Q: The target is a pentapeptide repeat-containing protein from Spiroplasma: MKTLQDLIKDLTGITVKQNQINNYLEHEILDLQGTNLINANLEEADLTGAKLYSADLRNANLEYANLRSANLENACLVCANLEDAFLLGARITKEQLDQLTVIKEDE

The starting design is a 75-residue minibinder: DTPVIKEKNIEKAVESLLYYKGRKLKKYFSPEIVDRFIEELKEYTEEMIEEGYSLEEIMRYIDLAVFLMMEALNQ

Predicted starting complex, target first:
């Protein structure tokens, strides 16, 4: 199985350096905008700061997930399970909160 | 446990993420390059699913892969 660096080199001819990978791993925020996450199992996932705007999270399991500072604007949360999830600073509207089956931890 | 049902849900999430990332990449790379990149990621992520990687781990792998393709534009 090729590494990502090998794959990108094969496709583009460009060598990606290890420090670019390390910089991503330290500071990058998951970009999941618009993703179909219906019924997804994201229990205990580290989604700190994640871009989840317009994602479809119907019936997703987000128990114990770290959603601090995540952007959930326009995401569909119908029947999503957010029990014990961490939502401090998350961008979420009251309409979306009414979709949830779980109680927010910090309230 | 019910691994078949869980695999279907994770597979749909991975497919959806790869679809949206492919659309993003096609703004900058030819469709042939993007389609081959996404096909390779799909094969690897299917192996990750079989090996028991979580959806989070797979999504981070995909996000890293797309980040690195975009960084190739800056070289």
């Amino acid at each position: 199985m090729k590494t990502l660096q090998d794959l990108i080199k094969d496709l583009t001819g460009i060598t990606v350096k290890q420090n670019q990978i390390n910089n991503y791993l330290e500071h990058e925020i998951l970009d999941l905008q618009g993703t179909n996450l219906i019924n997804a199992n994201l229990e205990e996932a580290d989604l700190t700061g994640a871009k989840l705007y317009s994602a479809d999270l119907r019936n997703a399991n987000l128990e114990y997930a770290n959603l601090r500072s995540a952007n959930l604007e326009n995401a569909c949360l119908v029947c999503a399970n957010l029990e014990d999830a961490f939502l401090l600073g998350a961008r979420i509207t009251k309409e979306q909160l009414d979709q949830l089956t779980v109680i927010k931890e910090d309230e | 446990d019910t691994p078949v049902i869980k695999e279907k849900n994770i597979e749909k999430a991975v497919e959806s993420l790869l679809y949206y990332k492919g659309r993003k990449l096609k703004k900058y790379f030819s469709p042939e390059i993007v389609d081959r990149f996404i096909e390779e990621l799909k094969e690897y992520t299917e192996e990750m699913i079989e090996e028991g990687y979580s959806l989070e781990e797979i999504m981070r792998y995909i996000d890293l892969a797309v980040f690195l393709m975009m960084e190739a534009l800056n070289q």

Where do they meet?

A: The binder's three helices cover a helical region of the target, including Leu4, Leu7, Leu11 and Tyr24, and loops running from Glu28 to Leu47. Every structure and every verdict on binding here is computed, not measured. Each candidate adds substitutions to the parent, the best binder so far.

Q: Take Y44F+R60M+L64M. Binder Tyr44 touches target Met1, Arg60 meets target Leu30 and the Asp46 backbone, and Leu64 rests on target Leu4 and Tyr24. Could this cost some grip?

A: No, the predicted grip stays about as before. Phe44 keeps its contact, Met60 trades a hydrogen bond for target Tyr24 and Glu28, and Met64 lies against target Tyr24 and Leu25. New packing may offset the lost bond.

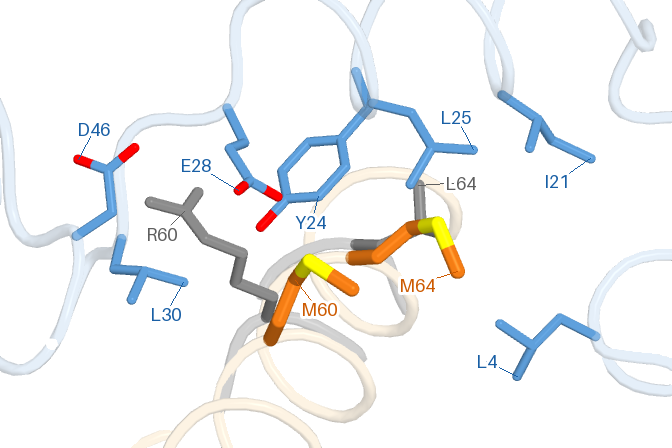
R60M+L64M near target Tyr24, Leu25 and Leu30, with old side chains gray, new ones orange and target residues blue. Dashes in these pictures mark polar contacts in a single prediction; some don't hold up in repeat predictions, and the text doesn't count them.

Q: In L41F+Y44H+E56R, binder Leu41 starts out grazing target Leu4 and Leu7, Tyr44 touching target Met1, and Glu56 bonding to the target's Asp46 backbone. Is binding lower or higher afterward?

A: Far lower in the prediction, with no reliable bound arrangement. Arginine might seem a natural partner for target Asp46, but it does not rescue this combination.

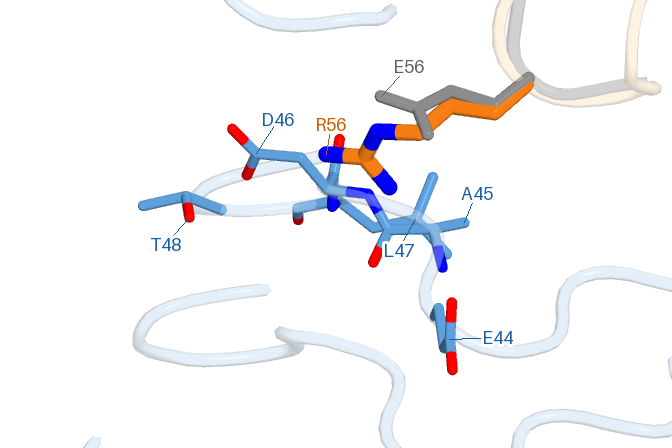
E56R, laid onto the parent's pose, near target Glu44, Ala45 and Asp46.

Q: L41F+L68F+M69V changes binder Leu41 again, along with Leu68, on target Leu4, Ile8, Val16 and Ile21, and Met69, on target Ile8 and Thr12. I need something at least as good as the parent. Does this qualify?

A: Yes, it is predicted to match it. Phe41 settles against target Leu4 and Leu7, Phe68 leaves target Leu4 but reaches Gln20 and Tyr24, and Val69 keeps only target Thr12. Gains and losses seem to cancel.

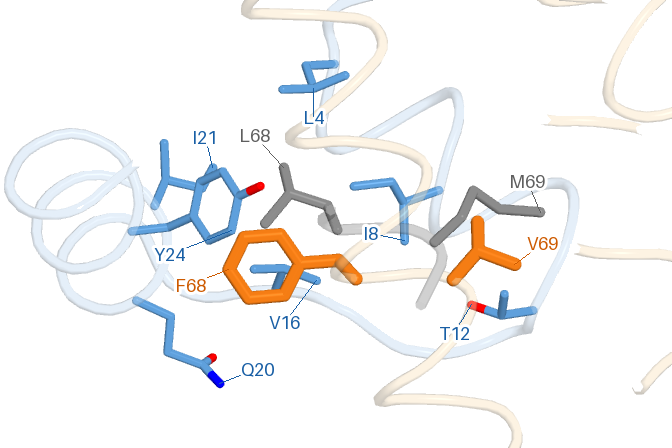
L68F+M69V among target Ile8, Thr12, Gln20 and Tyr24.

Q: What is the expected effect of S16L+Y20F+R60K? Binder Ser16 and Arg60 hydrogen-bond to the target backbone at Asn36 and Asp46 respectively, while Tyr20 skims target Gln33 and Gly34.

A: It is expected to diminish binding sharply, and no convincing complex emerges. Leucine cannot make serine's side-chain hydrogen bond and may crowd the loop, though the other substitutions could contribute.

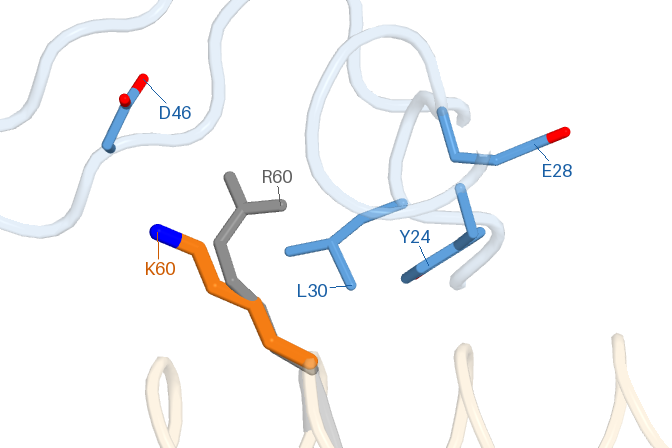
R60K, laid onto the parent's pose, near target Glu28, Leu30 and Asp46.

Q: Binder Asn9 bonds to the target's Asn39 backbone, Phe67 sits on target Tyr24, and Ala72 on target Ile14. Rate N9Y+F67W+A72F: helps, hurts or neutral?

A: Neutral, as modelled. Tyr9 loses the bond but spreads over target Asn39, Ala40 and Asn41, Trp67 hydrogen-bonds to target Glu28, and Phe72 stays on target Ile14. The larger rings bring no evident net benefit.

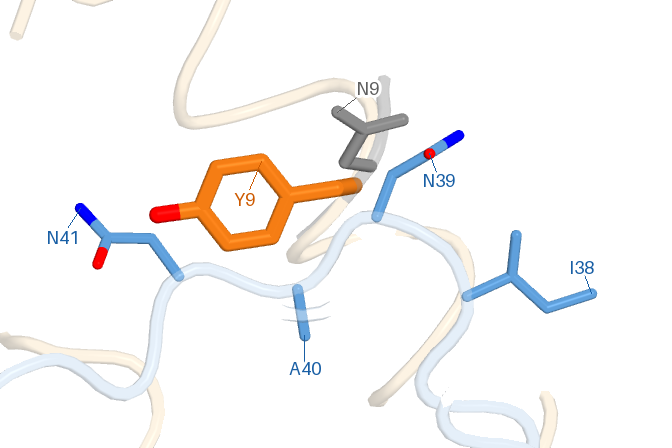
N9Y beside target Asn39, Ala40 and Asn41.

Q: Binder Leu17 lies against target Leu32 and Thr35, and Tyr20 only brushes that loop. Does L17T+Y20H gain or lose affinity?

A: Neither; predicted affinity is about unchanged. Thr17 hardly reaches target Thr35, while His20 bonds to the target's Gln33 backbone and touches Gly34, perhaps repaying the lost packing.

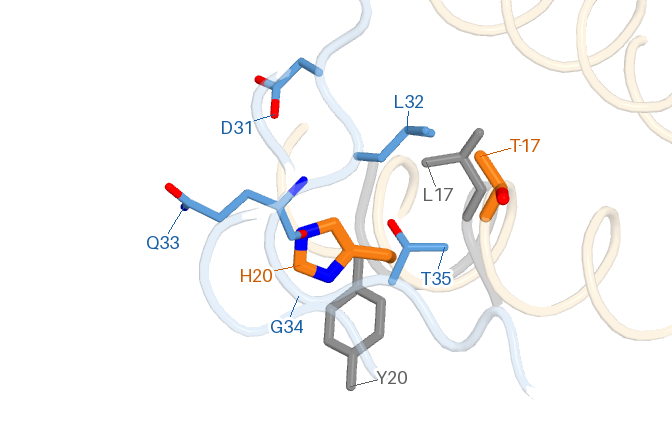
L17T+Y20H along target Leu32, Gln33, Gly34 and Thr35.

Q: Binder Glu56 touches target Ala45 and the like-charged Asp46, while Ala72 and Gln75 both touch target Ile14. Could E56W+A72I+Q75L loosen the grip?

A: No, the computed grip is much the same. Trp56 retains only target Ala45, Ile72 adds target Ile8 and Thr12, and Leu75 makes little contact. Relief from charge repulsion may be offset by lost hydrogen bonds to the target's Asp46 backbone.

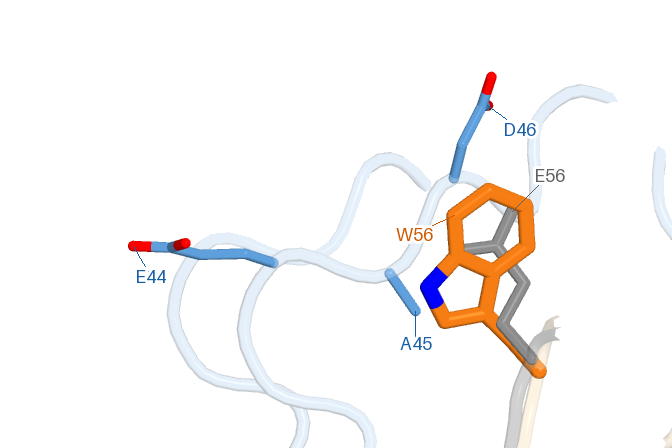
E56W beside target Glu44, Ala45 and Asp46.

Q: Binder Phe37 covers target Leu7 and Leu11, Met59 meets target Leu32, and Tyr61 target Leu4. Is binding lower or higher after F37H+M59E+Y61V?

A: Much lower by prediction, with no dependable placement of the binder. Putting polar or smaller side chains against these leucines probably weakens hydrophobic packing, but no single substitution can be blamed.

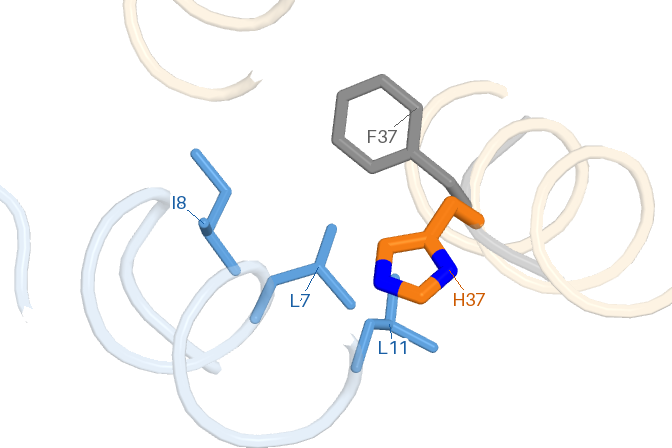
F37H, laid onto the parent's pose, near target Leu7, Ile8 and Leu11.

Q: F37H+E56K changes the binder's ring on target Leu7 and Leu11 and its acid beside target Asp46. Does it at least equal the parent?

A: No, it is predicted to fall far short, without a trustworthy complex. Histidine at binder position 37 and a positive charge at 56 have each appeared in an earlier large loss, so either or both could be responsible.

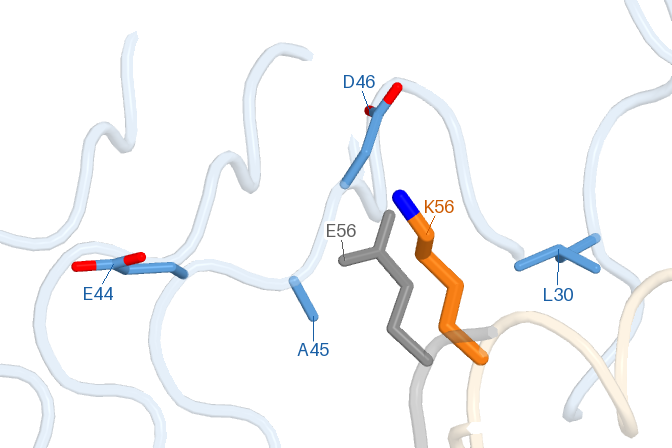
E56K near target Leu30, Glu44, Ala45 and Asp46.

Q: Binder Leu64 contacts target Leu4 and Tyr24, and Ala72 target Ile14. In short, what should L64M+A72T do?

A: It is expected to enhance binding greatly, and this candidate becomes the parent. Met64 keeps target Tyr24, Thr72 keeps target Ile14, and binder Leu68 gains target Gln20, while some other contacts disappear. That does not explain so large a gain. L64M also appeared in a neutral candidate, but neither substitution is seen alone.

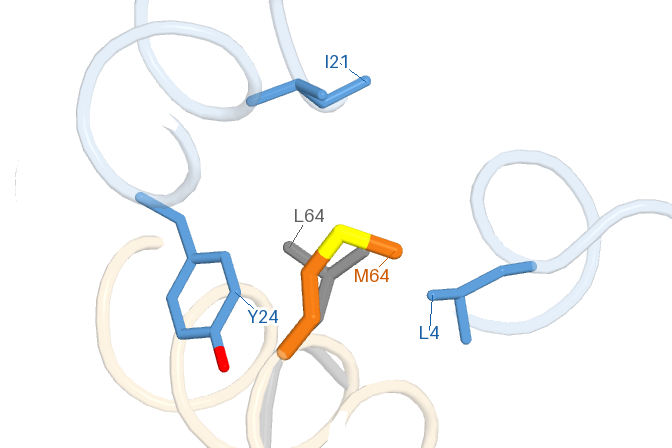
L64M among target Leu4, Ile21 and Tyr24.

Q: Now binder Asn9 touches target Asn39, Ser16 bonds to the target's Asn36 backbone, and Met64 rests on target Tyr24. Is N9D+S16L+M64Q helpful, harmful or neutral?

A: Very harmful, as computed, leaving no credible binding mode. S16L again accompanies a large loss, although polar Gln64 may also suit its hydrophobic surroundings poorly, and Asp9 adds a charge.

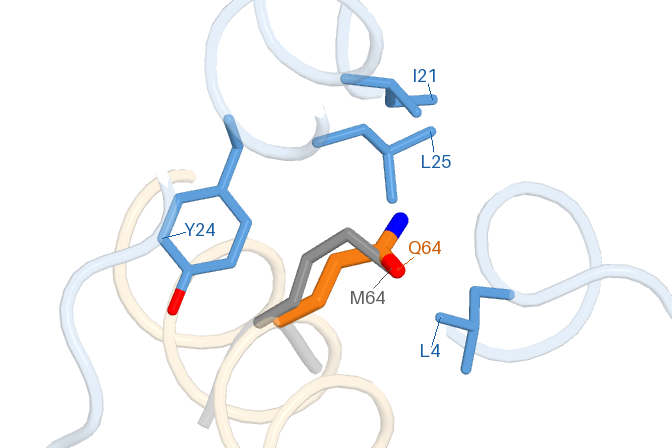
M64Q near target Leu4, Ile21, Tyr24 and Leu25.

Q: Binder Phe37 covers target Leu7 and Leu11. Tyr44 bonds to the target backbone at Lys2, and Arg60 does so at Glu28 and Asp46. Tell me whether F37V+Y44F+R60P gains or loses affinity.

A: It loses much of its predicted affinity, and the placement becomes uncertain. Proline probably disturbs the binder's third helix, while valine offers less hydrophobic reach and phenylalanine lacks tyrosine's hydroxyl.

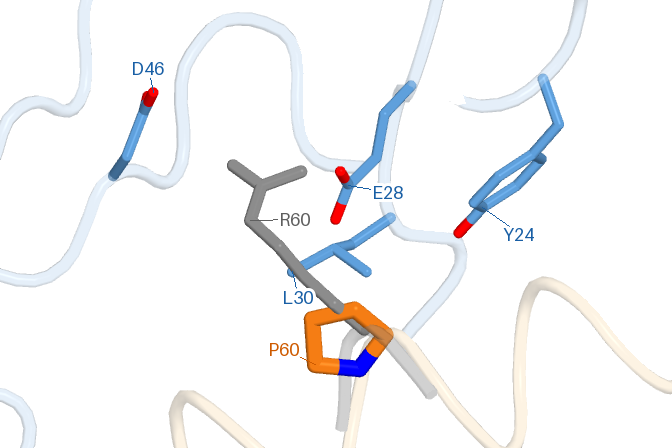
R60P, laid onto the parent's pose, near target Glu28, Leu30 and Asp46.

Q: Binder Ala13 grazes target Thr35, Asn36 and Leu37, Glu40 touches target Leu7, and Glu56 meets target Ala45 and the Asp46 backbone. Could A13N+E40A+E56F cost some grip?

A: No, the modelled grip tightens, making this the parent. Asn13 hydrogen-bonds to the target backbone at Asn36 and Ile38, Ala40 keeps target Leu7, and Phe56 nestles against target Leu30, Ala45, Asp46 and Leu47. An amide pairing with exposed backbone and a ring covering leucines are both plausible contributors.

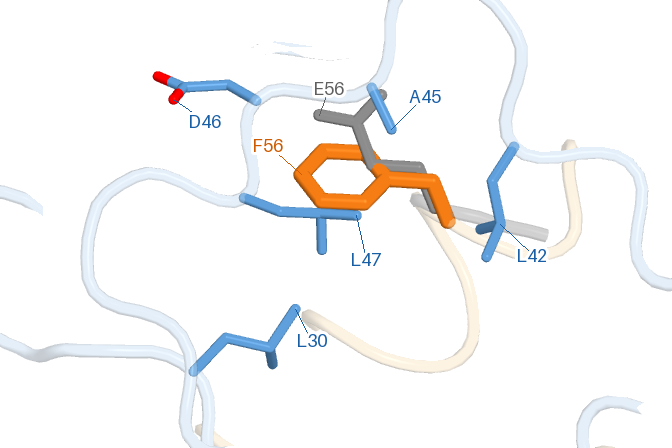
E56F among target Leu30, Ala45, Asp46 and Leu47.

Q: Binder Ile10 has no lasting target contact, and Tyr20 now rests on target Gly34. Is binding lower or higher after I10M+Y20K?

A: Higher in the prediction, so both substitutions carry forward. Met10 still makes no consistent contact and Lys20 still lies on target Gly34, which leaves the gain unexplained.

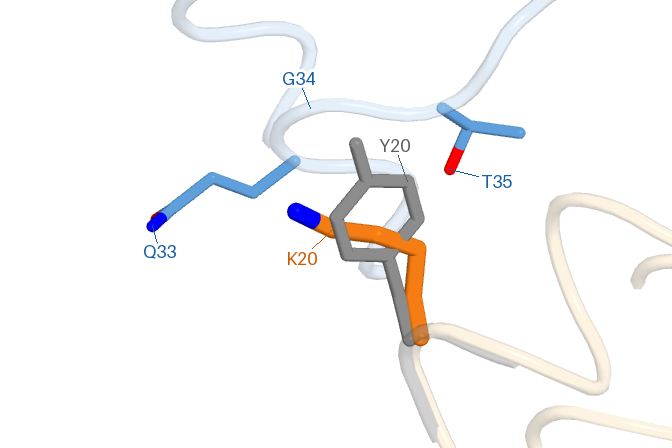
Y20K beside target Gln33, Gly34 and Thr35.

Q: K20S+F56L shortens binder Lys20, on target Gly34, and Phe56, on the patch including target Leu30 and Leu47. Does it clear the bar set by the parent?

A: It is predicted to match the parent, which stays in place. Ser20 just brushes target Gln33, Leu56 keeps target Ala45 and Asp46, and binder Arg60 picks up target Leu30. A smaller hydrophobic residue may suffice when a neighbor fills in.

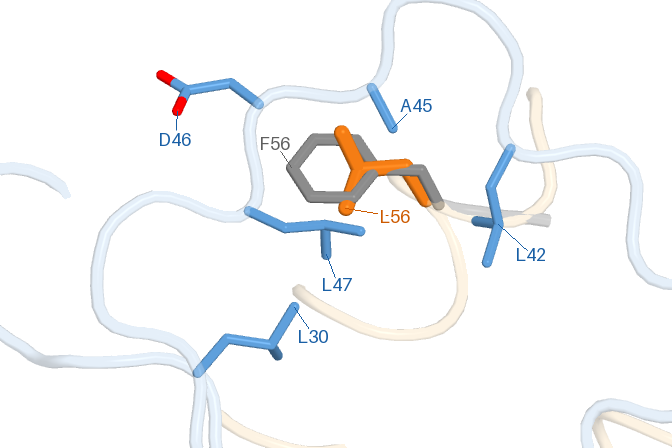
F56L near target Leu30, Ala45, Asp46 and Leu47.

Q: Binder Glu15 has no stable partner on the target, while Phe67 touches target Tyr24 and Glu28. What effect is expected from E15S+F67Y?

A: Essentially none is expected. Ser15 also lacks a partner, and Tyr67 keeps the ring's contacts while hydrogen-bonding to target Asn23. That bond may merely replace one with water.

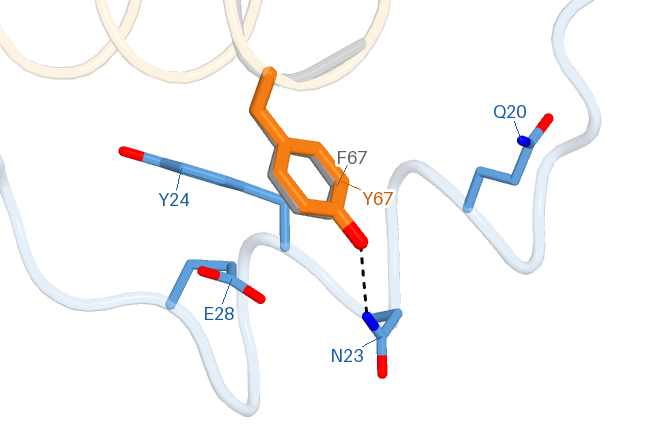
F67Y beside target Asn23, Tyr24 and Glu28.

Q: Binder Tyr44 touches target Met1 and Leu7 and bonds to the Lys2 backbone, while Phe56 covers target Leu30, Ala45, Asp46 and Leu47. Rate Y44E+F56E: helps, hurts or neutral?

A: It hurts predicted binding. Glu44 retains only target Met1, and Glu56 regains its bond to the target's Asp46 backbone but leaves both leucines. Replacing rings with acids probably sacrifices useful packing, though the two effects cannot be separated.

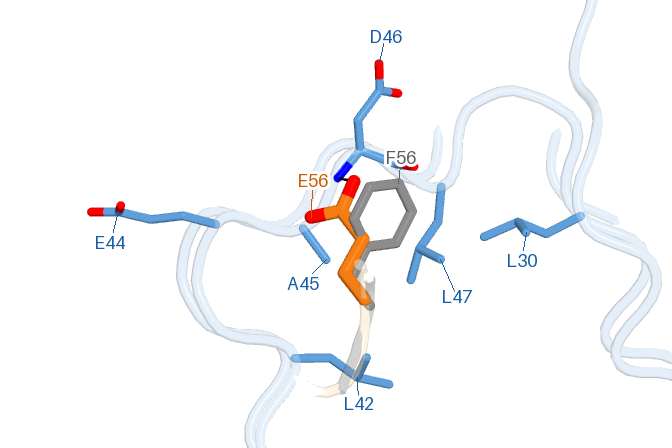
F56E near target Leu30, Ala45, Asp46 and Leu47.

Q: Which design comes out best overall?

A: The one carrying I10M+A13N+Y20K+E40A+E56F+L64M+A72T, predicted to bind far better than the start, with a confidently modelled interface: DTPVIKEKNMEKNVESLLYKKGRKLKKYFSPEIVDRFIEALKEYTEEMIEEGYSLFEIMRYIDMAVFLMMETLNQ

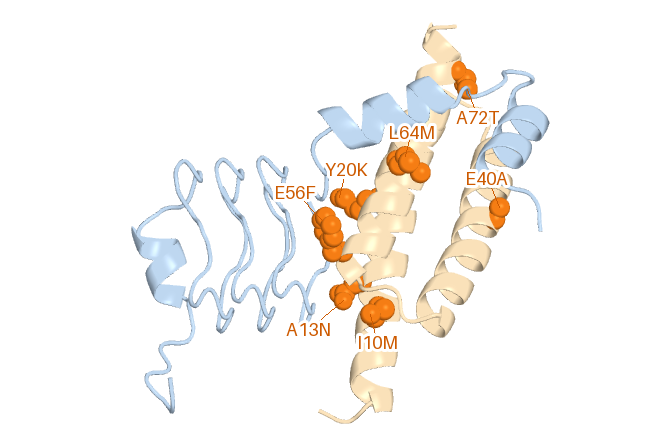
The whole final complex, with the target pale blue, the binder pale orange and side chains that differ from the start as orange spheres.

Q: What does this target want from a binder?

A: The predictions favor hydrophobic cover for the target's helices. Binder Phe37 and Tyr44 supply rings around target Leu7, Met64 and Phe67 meet target Tyr24, and Leu68, Met69 and the smaller Thr72 extend that surface. Binder Asp63 hydrogen-bonds to target Tyr24, though it is never varied.

Along the target's loops, they favor compact polar side chains that bond to backbone, as binder Asn13 and Ser16 do, and phenylalanine or leucine at binder position 56. Binder Met10 and Lys20 are favored together for no clear structural reason.

They disfavor combinations that remove the binder's Phe37, put leucine at 16, proline at 60 or a positive charge at 56, or make 59 or 64 polar. Acids at both 44 and 56 also fare worse. These preferences are all inferred from grouped substitutions, and extra bulk or another hydrogen bond does not reliably improve predicted binding.